# Design review: a minibinder against MutT

The starting design is an 84-residue minibinder that sits against the 8-oxo-dGTP pyrophosphatase MutT, a NUDIX-family enzyme from Streptomycetaceae.

Target sequence: MLAPEVFAARLPRHVMSACVLVTDPADRILMLHQAHGYPGHPPWWQLPGGLADLDEKPHQTALREAYEESGIELPAAPRLRVVDYRSSVDGWPPVIDFCFDAGRVPTDTPVVLSAEHDRAAWRSHAEWQPHLQPDQRDWFASVWRARTAGVVLHLNDGREL

Starting design: MPSYDVWRFKLARRRRFERGYLARIEAPDAEAAKRIAVARYPVGDDEFIAVLRGASFEIARRGDGVSEDDAVRAIAKLLHYRFR

Modelled complex:
């Protein structure tokens, strides 16, 4: 007789991640720069975010990661903007990524980085464009469109449809 | 001969880890890579080292101040960045 957890172990698996859009009153967006890349893979800018802990809901992941990475305590009920299904690659499981919108925080809100990041910056959506990797641009444009239109968008591998 | 990337993780504030790439080593398998890494890189109480190849990882040595769950979580975050 198989216990429920043994049976469940045979089911397809997905990892959950979440990130959060944090803006200031001028609609500048917070991003964090990795302190260290991989060999052959230089660091890049990301929204605050990361992998879910056991039993976390996606909004909880987003808020916890923002605090851990930036020291910012965000309001408890961020709004969902984007769900992105990211296909399996190189043995890494598929990821269901949730992007939330935490609204606006005050100008001069302190950012206290963790050891994982070496810089933080606030830039408008347009000003971020030259700093993003090519594969981030469509995804980030969808995030911003979801925010400005007040909707939720469903993406596959960073693209609508 | 397979290559393994060796990383050091040092526990920092808010249960996050400072991570540093140490080396790429050649070894016939993960167990050999772990032995080489442990012999070469001392591990403090608030640290661990891991050997990685592709999406596969092994904790080579973990200091007493670092739980296994925290170490696995830190490695998973590193791998998540690599494949995103």
């Amino acid at each position: 007789m198989l216990a429920p957890e043994v049976f469940a172990a045979r089911l397809p698996r997905h990892v959950m991640s979440a990130c959060v859009l944090v803006t200031d009153p001028a609609d500048r967006i917070l991003m964090l720069h990795q302190a260290h890349g991989y060999p052959g893979h230089p660091p890049w800018w990301q929204l605050p975010g990361g992998l879910a802990d056991l039993d976390e809901k996606p909004h909880q992941t987003a808020l916890r990661e923002a605090y851990e990475e930036s020291g910012i305590e965000l309001p408890a009920a961020p709004r969902l903007r984007v769900v992105d299904y990211r296909s399996s690659v190189d043995g890494w499981p598929p990821v269901i990524d949730f992007c939330f919108d935490a609204g606006r925080v005050p100008t001069d809100t302190p950012v206290v980085l963790s050891a994982e990041h070496d810089r933080a910056a606030w830039r408008s959506h347009a000003e971020w464009q030259p700093h993003l990797q090519p594969d981030q641009r469509d995804w980030f444009a969808s995030v911003w469109r979801a925010r400005t239109a007040g909707v939720v968008l469903h993406l596959n591998d960073g693209r609508e449809l | 001969m397979p290559s393994y990337d060796v990383w050091r993780f040092k526990l920092a504030r808010r249960r996050r880890f400072e991570r540093g790439y140490l080396a790429r080593i050649e070894a016939p398998d993960a167990e050999a890579a772990k032995r080489i890494a442990v012999a070469r890189y001392p591990v403090g109480d608030d640290e661990f080292i891991a050997v990685l190849r592709g999406a596969s990882f092994e904790i080579a040595r973990r200091g007493d101040g670092v739980s296994e769950d925290d170490a696995v979580r830190a490695i998973a975050k590193l791998l998540h960045y690599r494949f995103r």

The binder's Arg14, Arg16 and Lys77 meet an acidic target helix spanning Arg64 to Ser70, and its Arg73 pairs with the target's Asp53. The end of the binder's second helix lies among the target's Tyr38, Trp44 and Trp92.

All structures and binding outcomes here are computed, not measured. Each trial is compared with the reference, the best design up to that point.

## R14E

R14E is predicted to weaken binding. The binder's Arg14 hydrogen-bonds to the backbone of the target's Tyr67 and Glu68, and the variant has no reliable placement. Glutamate cannot donate those bonds and probably suits this acidic patch poorly.

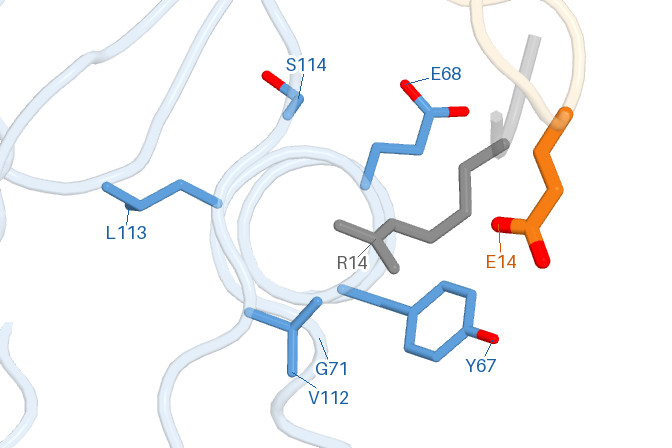
R14E laid onto the earlier pose near Tyr67 and Glu68, with the old side chain gray, the new one orange and target residues blue. Dashes in these pictures mark polar contacts in a single prediction; some don't hold up in repeat predictions, and the text doesn't count them.

## R14I/F83M

Incorporating R14I/F83M is expected to reduce affinity. The swaps remove Arg14's hydrogen-bonding group and the Phe83 ring that rests against the target's Asp90. The pose becomes uncertain, and either swap could be responsible.

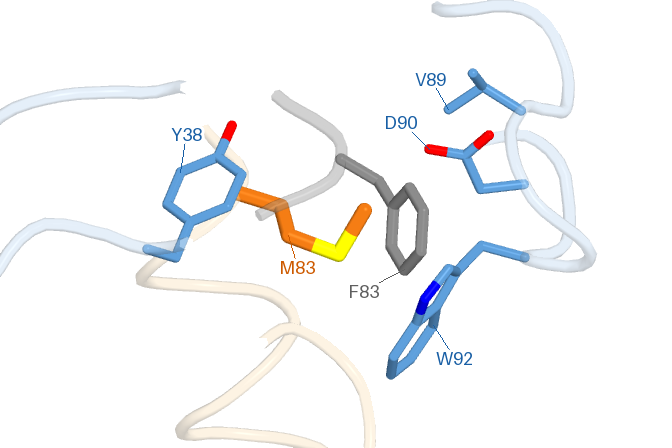
F83M with the target's Val89, Asp90 and Trp92.

## R73Y

For R73Y, predicted affinity falls. The binder's Arg73 forms a salt bridge with the target's Asp53, which neutral tyrosine cannot reproduce. No dependable pose emerges, suggesting that this charge helps anchor the binder.

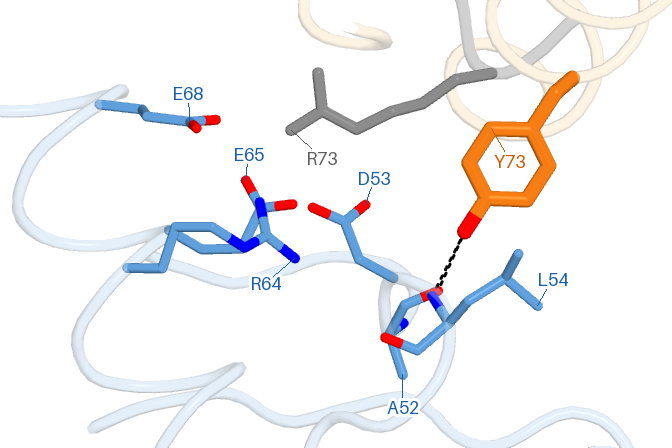
R73Y with the target's Asp53, Arg64, Glu65 and Glu68.

## R73N/L78I

If R73N/L78I is introduced, binding is predicted to weaken. Asparagine gives up the charge facing the target's Asp53, while isoleucine reshapes a side chain lying against its Tyr38. The placement is unresolved, and the lost salt bridge may be explanation enough.

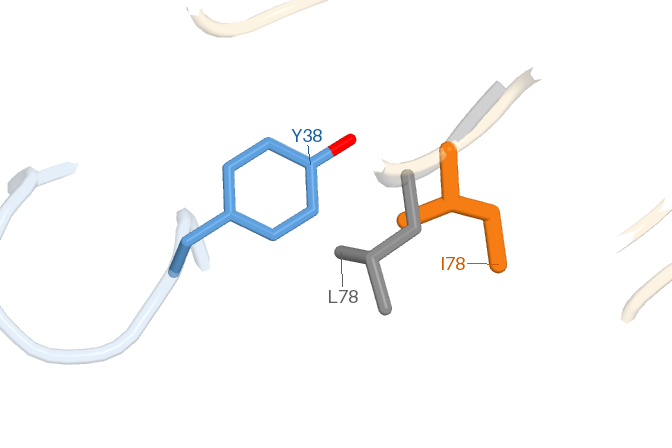
L78I beside the target's Tyr38.

## R73M/H80L

With R73M/H80L, modelled binding deteriorates versus the reference. Methionine is long but lacks arginine's charge, and leucine replaces the His80 ring that touches the target's Leu51 and Val95. Without a trustworthy pose, leucine's own fit cannot be judged.

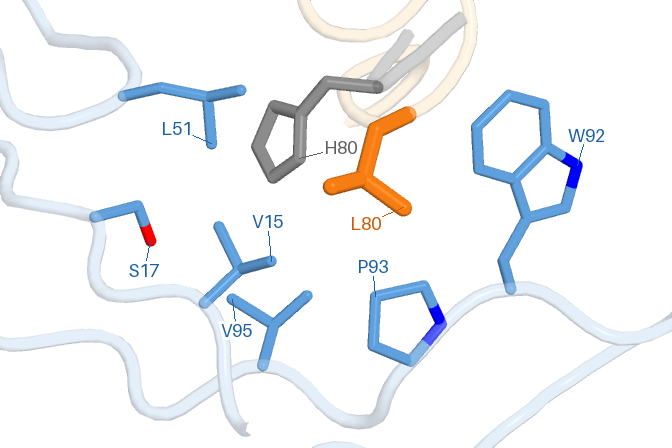
H80L with the target's Leu51, Trp92 and Val95.

## R73H/F83A

In a word, the prediction for R73H/F83A is worse. Histidine, shorter and mostly neutral, is an unlikely substitute opposite the target's Asp53, and alanine removes the ring beside its Asp90. The variant has no convincing pose.

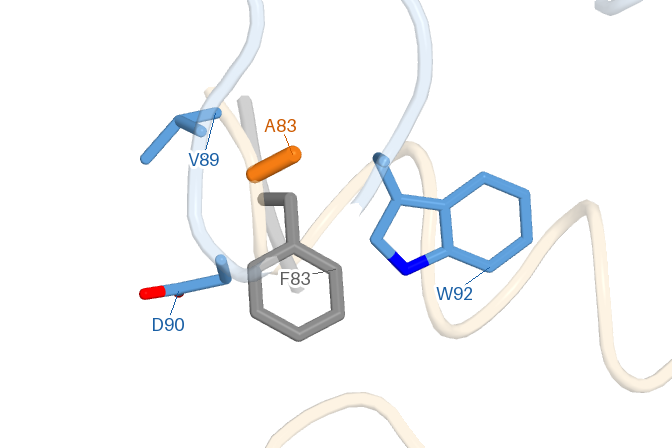
F83A with the target's Val89, Asp90 and Trp92.

## R14K/Y81F

R14K/Y81F is predicted to weaken binding. Lysine keeps the charge but loses Arg14's branched hydrogen-bonding group. Phenylalanine drops the hydroxyl from Tyr81, which nestles among the target's Tyr38, Trp44 and Gln46. Both swaps look conservative, yet together they leave the pose in doubt.

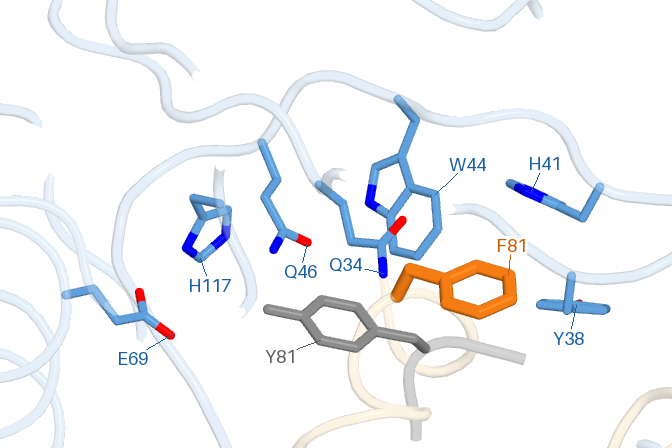
Y81F with the target's Tyr38, Trp44 and Gln46.

## R84H

Incorporating R84H is expected to leave affinity about the same. The binder's Arg84 sits near the target's like-charged Arg86. His84 instead touches the target's Cys19, Gly49 and Trp139 and hydrogen-bonds to Asp97 and, through backbone, Gln136. These contacts bring no clear gain, so the reference keeps Arg84.

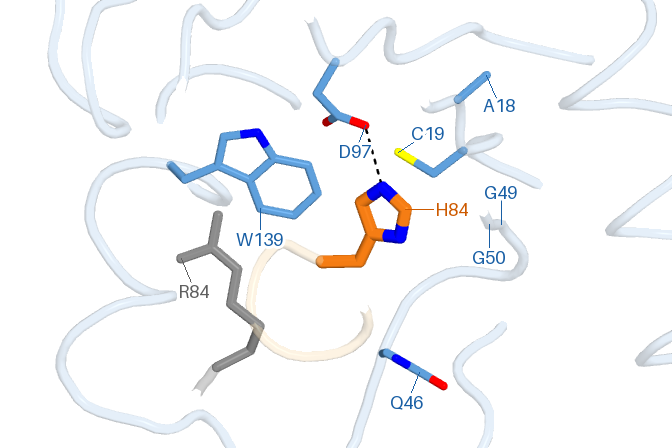
R84H near the target's Cys19, Asp97 and Trp139, with the old binder laid onto the new pose.

## Y81R/F83E

For Y81R/F83E, predicted affinity drops, and the binder cannot be placed reliably. Both rings give way to charges: arginine may fit poorly by the target's Trp44, and glutamate may be repelled by its Asp90.

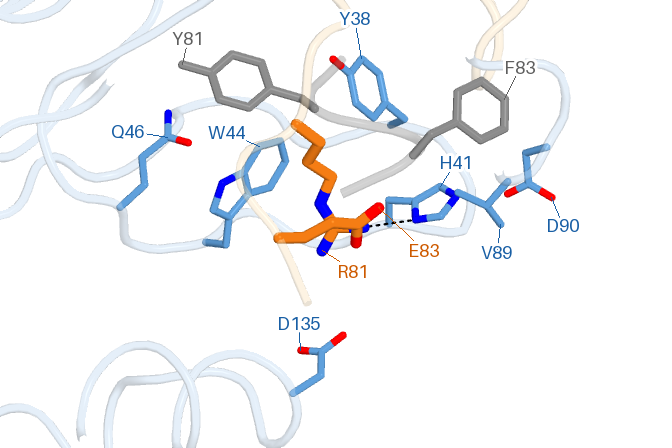
Y81R/F83E with the target's Tyr38, Trp44, Gln46 and Asp90.

## R82M

If R82M is introduced, binding is predicted to improve. Arg82 lies against the target's Tyr38; Met82 keeps that contact and adds His41. A flexible, uncharged side chain plausibly suits these rings better. The binder's Arg14 also gains a hydrogen bond to the target's Leu113 backbone, though its His80 loses touch with Val95. This variant becomes the reference.

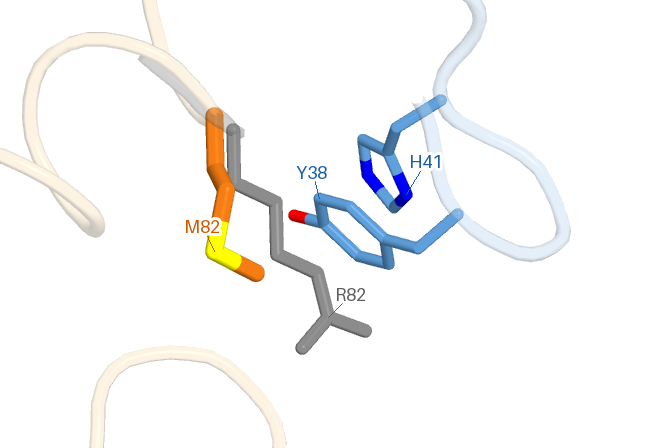
R82M with the target's Tyr38 and His41.

## R16H/R84H

With R16H/R84H, modelled binding deteriorates. Arg16 forms salt bridges with the target's Glu65, Glu68, Glu69 and Glu116, whereas His16 only contacts and hydrogen-bonds to Glu68. His84 loses the salt bridge that Arg84 now makes with the target's Asp97. The pose shifts, loosening Arg14's hold. Since R84H alone was neutral earlier, R16H is the likelier cause, though it is not isolated.

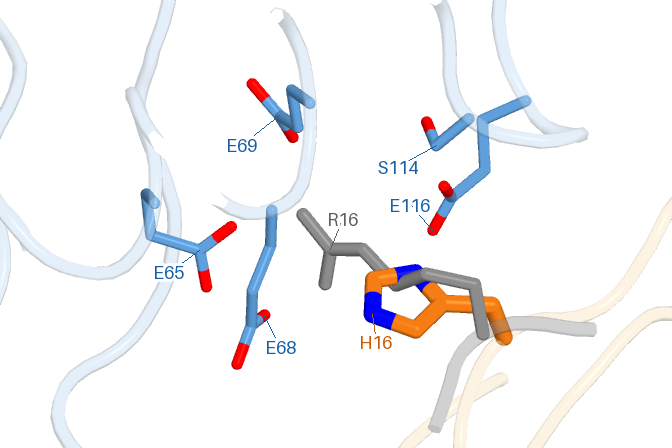
R16H with the target's Glu65, Glu68, Glu69 and Glu116.

## R73V/F83K

The prediction for R73V/F83K is far worse, with no credible pose. Valine cannot make Arg73's salt bridges, now to the target's Asp53 and Glu68. Lysine removes the ring lying against the target's Asp90 and Trp92. The losses may compound.

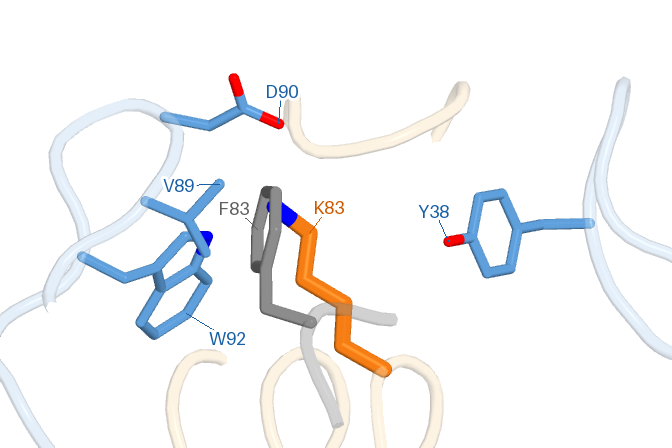
F83K with the target's Val89, Asp90 and Trp92.

## A12G/R16K

A12G/R16K is predicted to strengthen binding greatly. Gly12, like Ala12, only grazes the target's Ala115. Lys16 keeps salt bridges to the target's Glu65 and Glu68, while Glu116 now pairs with the binder's Arg19 and Lys77. Lysine may let these charges partner more favorably, or glycine may ease the backbone; neither swap is tested alone. Both enter the reference.

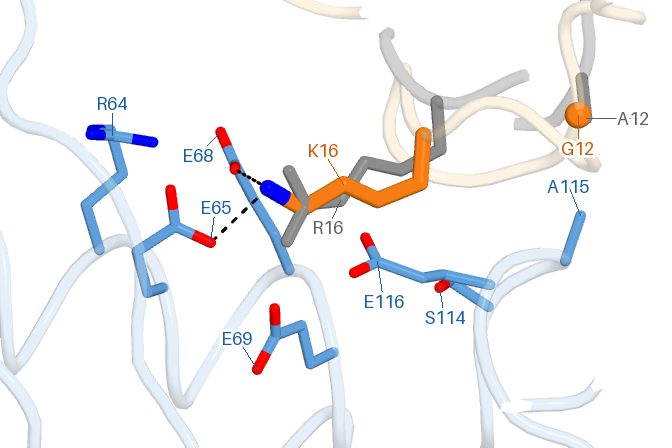
A12G/R16K with the target's Glu65, Glu68, Ala115 and Glu116.

## E18A/F83Y

Incorporating E18A/F83Y is expected to boost affinity. Glu18 only brushes the target's His36 and Ala115, while Ala18 settles against Ala115. Tyr83 retains phenylalanine's contacts with the target's Asp90 and Trp92 and adds Val89. Closer fit at either site could explain the gain, and both swaps carry forward.

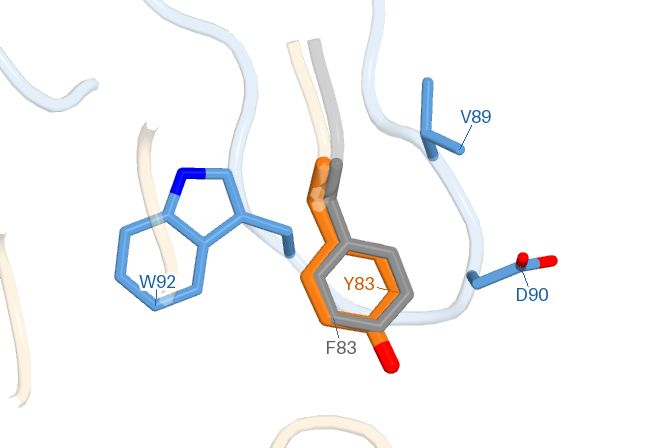
F83Y with the target's Val89, Asp90 and Trp92.

## A18Y

For A18Y, predicted affinity falls. Alanine's snug contact with the target's Ala115 gives way to glancing ones with His36 and Ala115, and the binder's Arg13 loses contact with the target's Val112. The site appears to prefer a small side chain, so Ala18 stays.

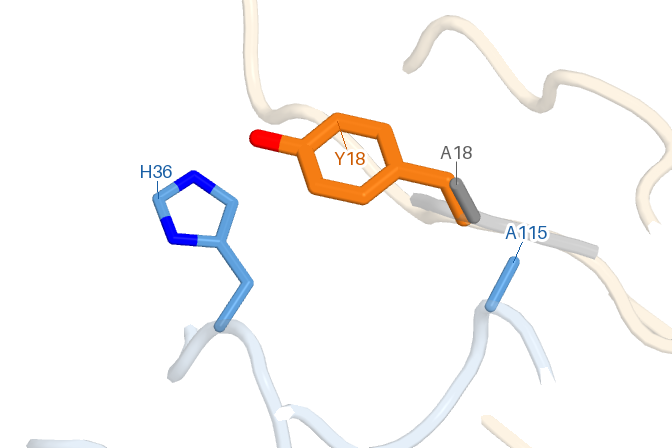
A18Y with the target's His36 and Ala115.

## L78M/Y81N

If L78M/Y81N is introduced, binding is predicted to weaken. Leu78 has no stable target contact in this reference, and Met78 gains one with Tyr38. Asn81 hydrogen-bonds to the target's Tyr38 and Gln46 and still touches Trp44, but loses Tyr81's hydrogen bond to Glu116. Elsewhere, the binder's Ala18 leaves the target's Ala115. Asparagine's shorter reach may outweigh methionine's new contact.

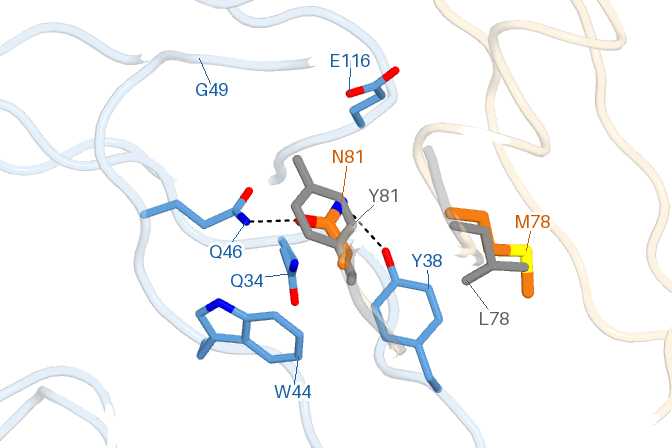
L78M/Y81N with the target's Tyr38, Trp44, Gln46 and Glu116.

## L79K/Y81G

With L79K/Y81G, modelled binding deteriorates sharply. Lys79 rests against the target's Trp92, as leucine does. Gly81 scarcely reaches the target's Trp44 and Gln46 and makes none of tyrosine's hydrogen bonds, and the binder's His80 loses contact with Trp92. Removing the ring, and putting flexible glycine in a helix, probably does most of the damage, although lysine may contribute.

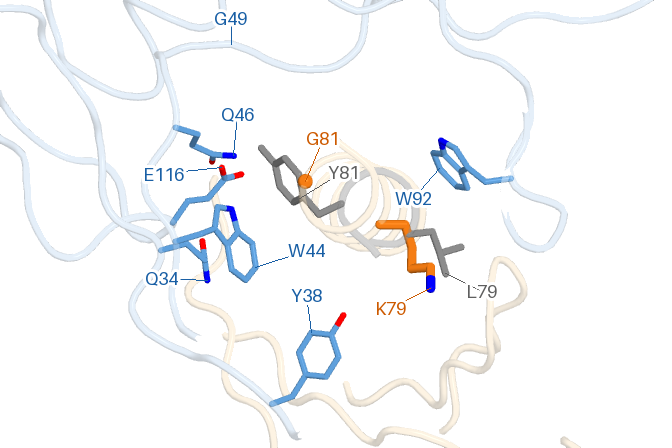
L79K/Y81G with the target's Trp44, Gln46, Trp92 and Glu116.

## The design carrying A12G/R16K/E18A/R82M/F83Y

This is the best design overall. It is predicted to bind far better than the start, and its interface is modelled with confidence.

Final design: MPSYDVWRFKLGRRRKFARGYLARIEAPDAEAAKRIAVARYPVGDDEFIAVLRGASFEIARRGDGVSEDDAVRAIAKLLHYMYR

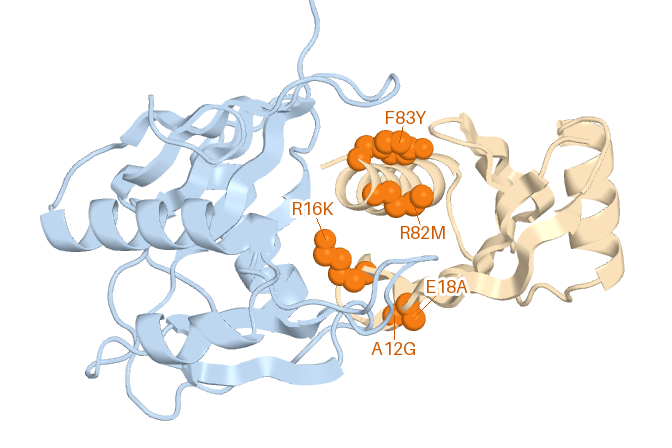
The whole final complex, with the target pale blue, the binder pale orange and side chains that differ from the start as orange spheres.

## What this target wants

The predictions favor positive charge facing the target's acidic surface. In the binder, that means Arg14 at the backbone of Tyr67 and Glu68, Lys16 at Glu65 and Glu68, and Arg73 at Asp53. Arg19 and Lys77 also pair with target glutamates, though neither was varied.

At the end of the binder's second helix, the predictions favor large, uncharged side chains: Tyr81 reaching the target's Trp44, Gln46 and Glu116, Met82 against its Tyr38, and an aromatic ring at position 83 along Val89, Asp90 and Trp92. The binder's Leu79 and His80 also cover Trp92. Binder position 18 appears best kept small, while position 84 seems more tolerant.

The predictions argue against replacing the binder's Arg14, Arg73 or Tyr81, removing the charge at position 16 or the ring at 83, and adding bulk at 18. Much of this evidence comes from paired swaps, so the case is most direct for Arg14, Ala18, Arg73 and Met82, where single swaps test the position.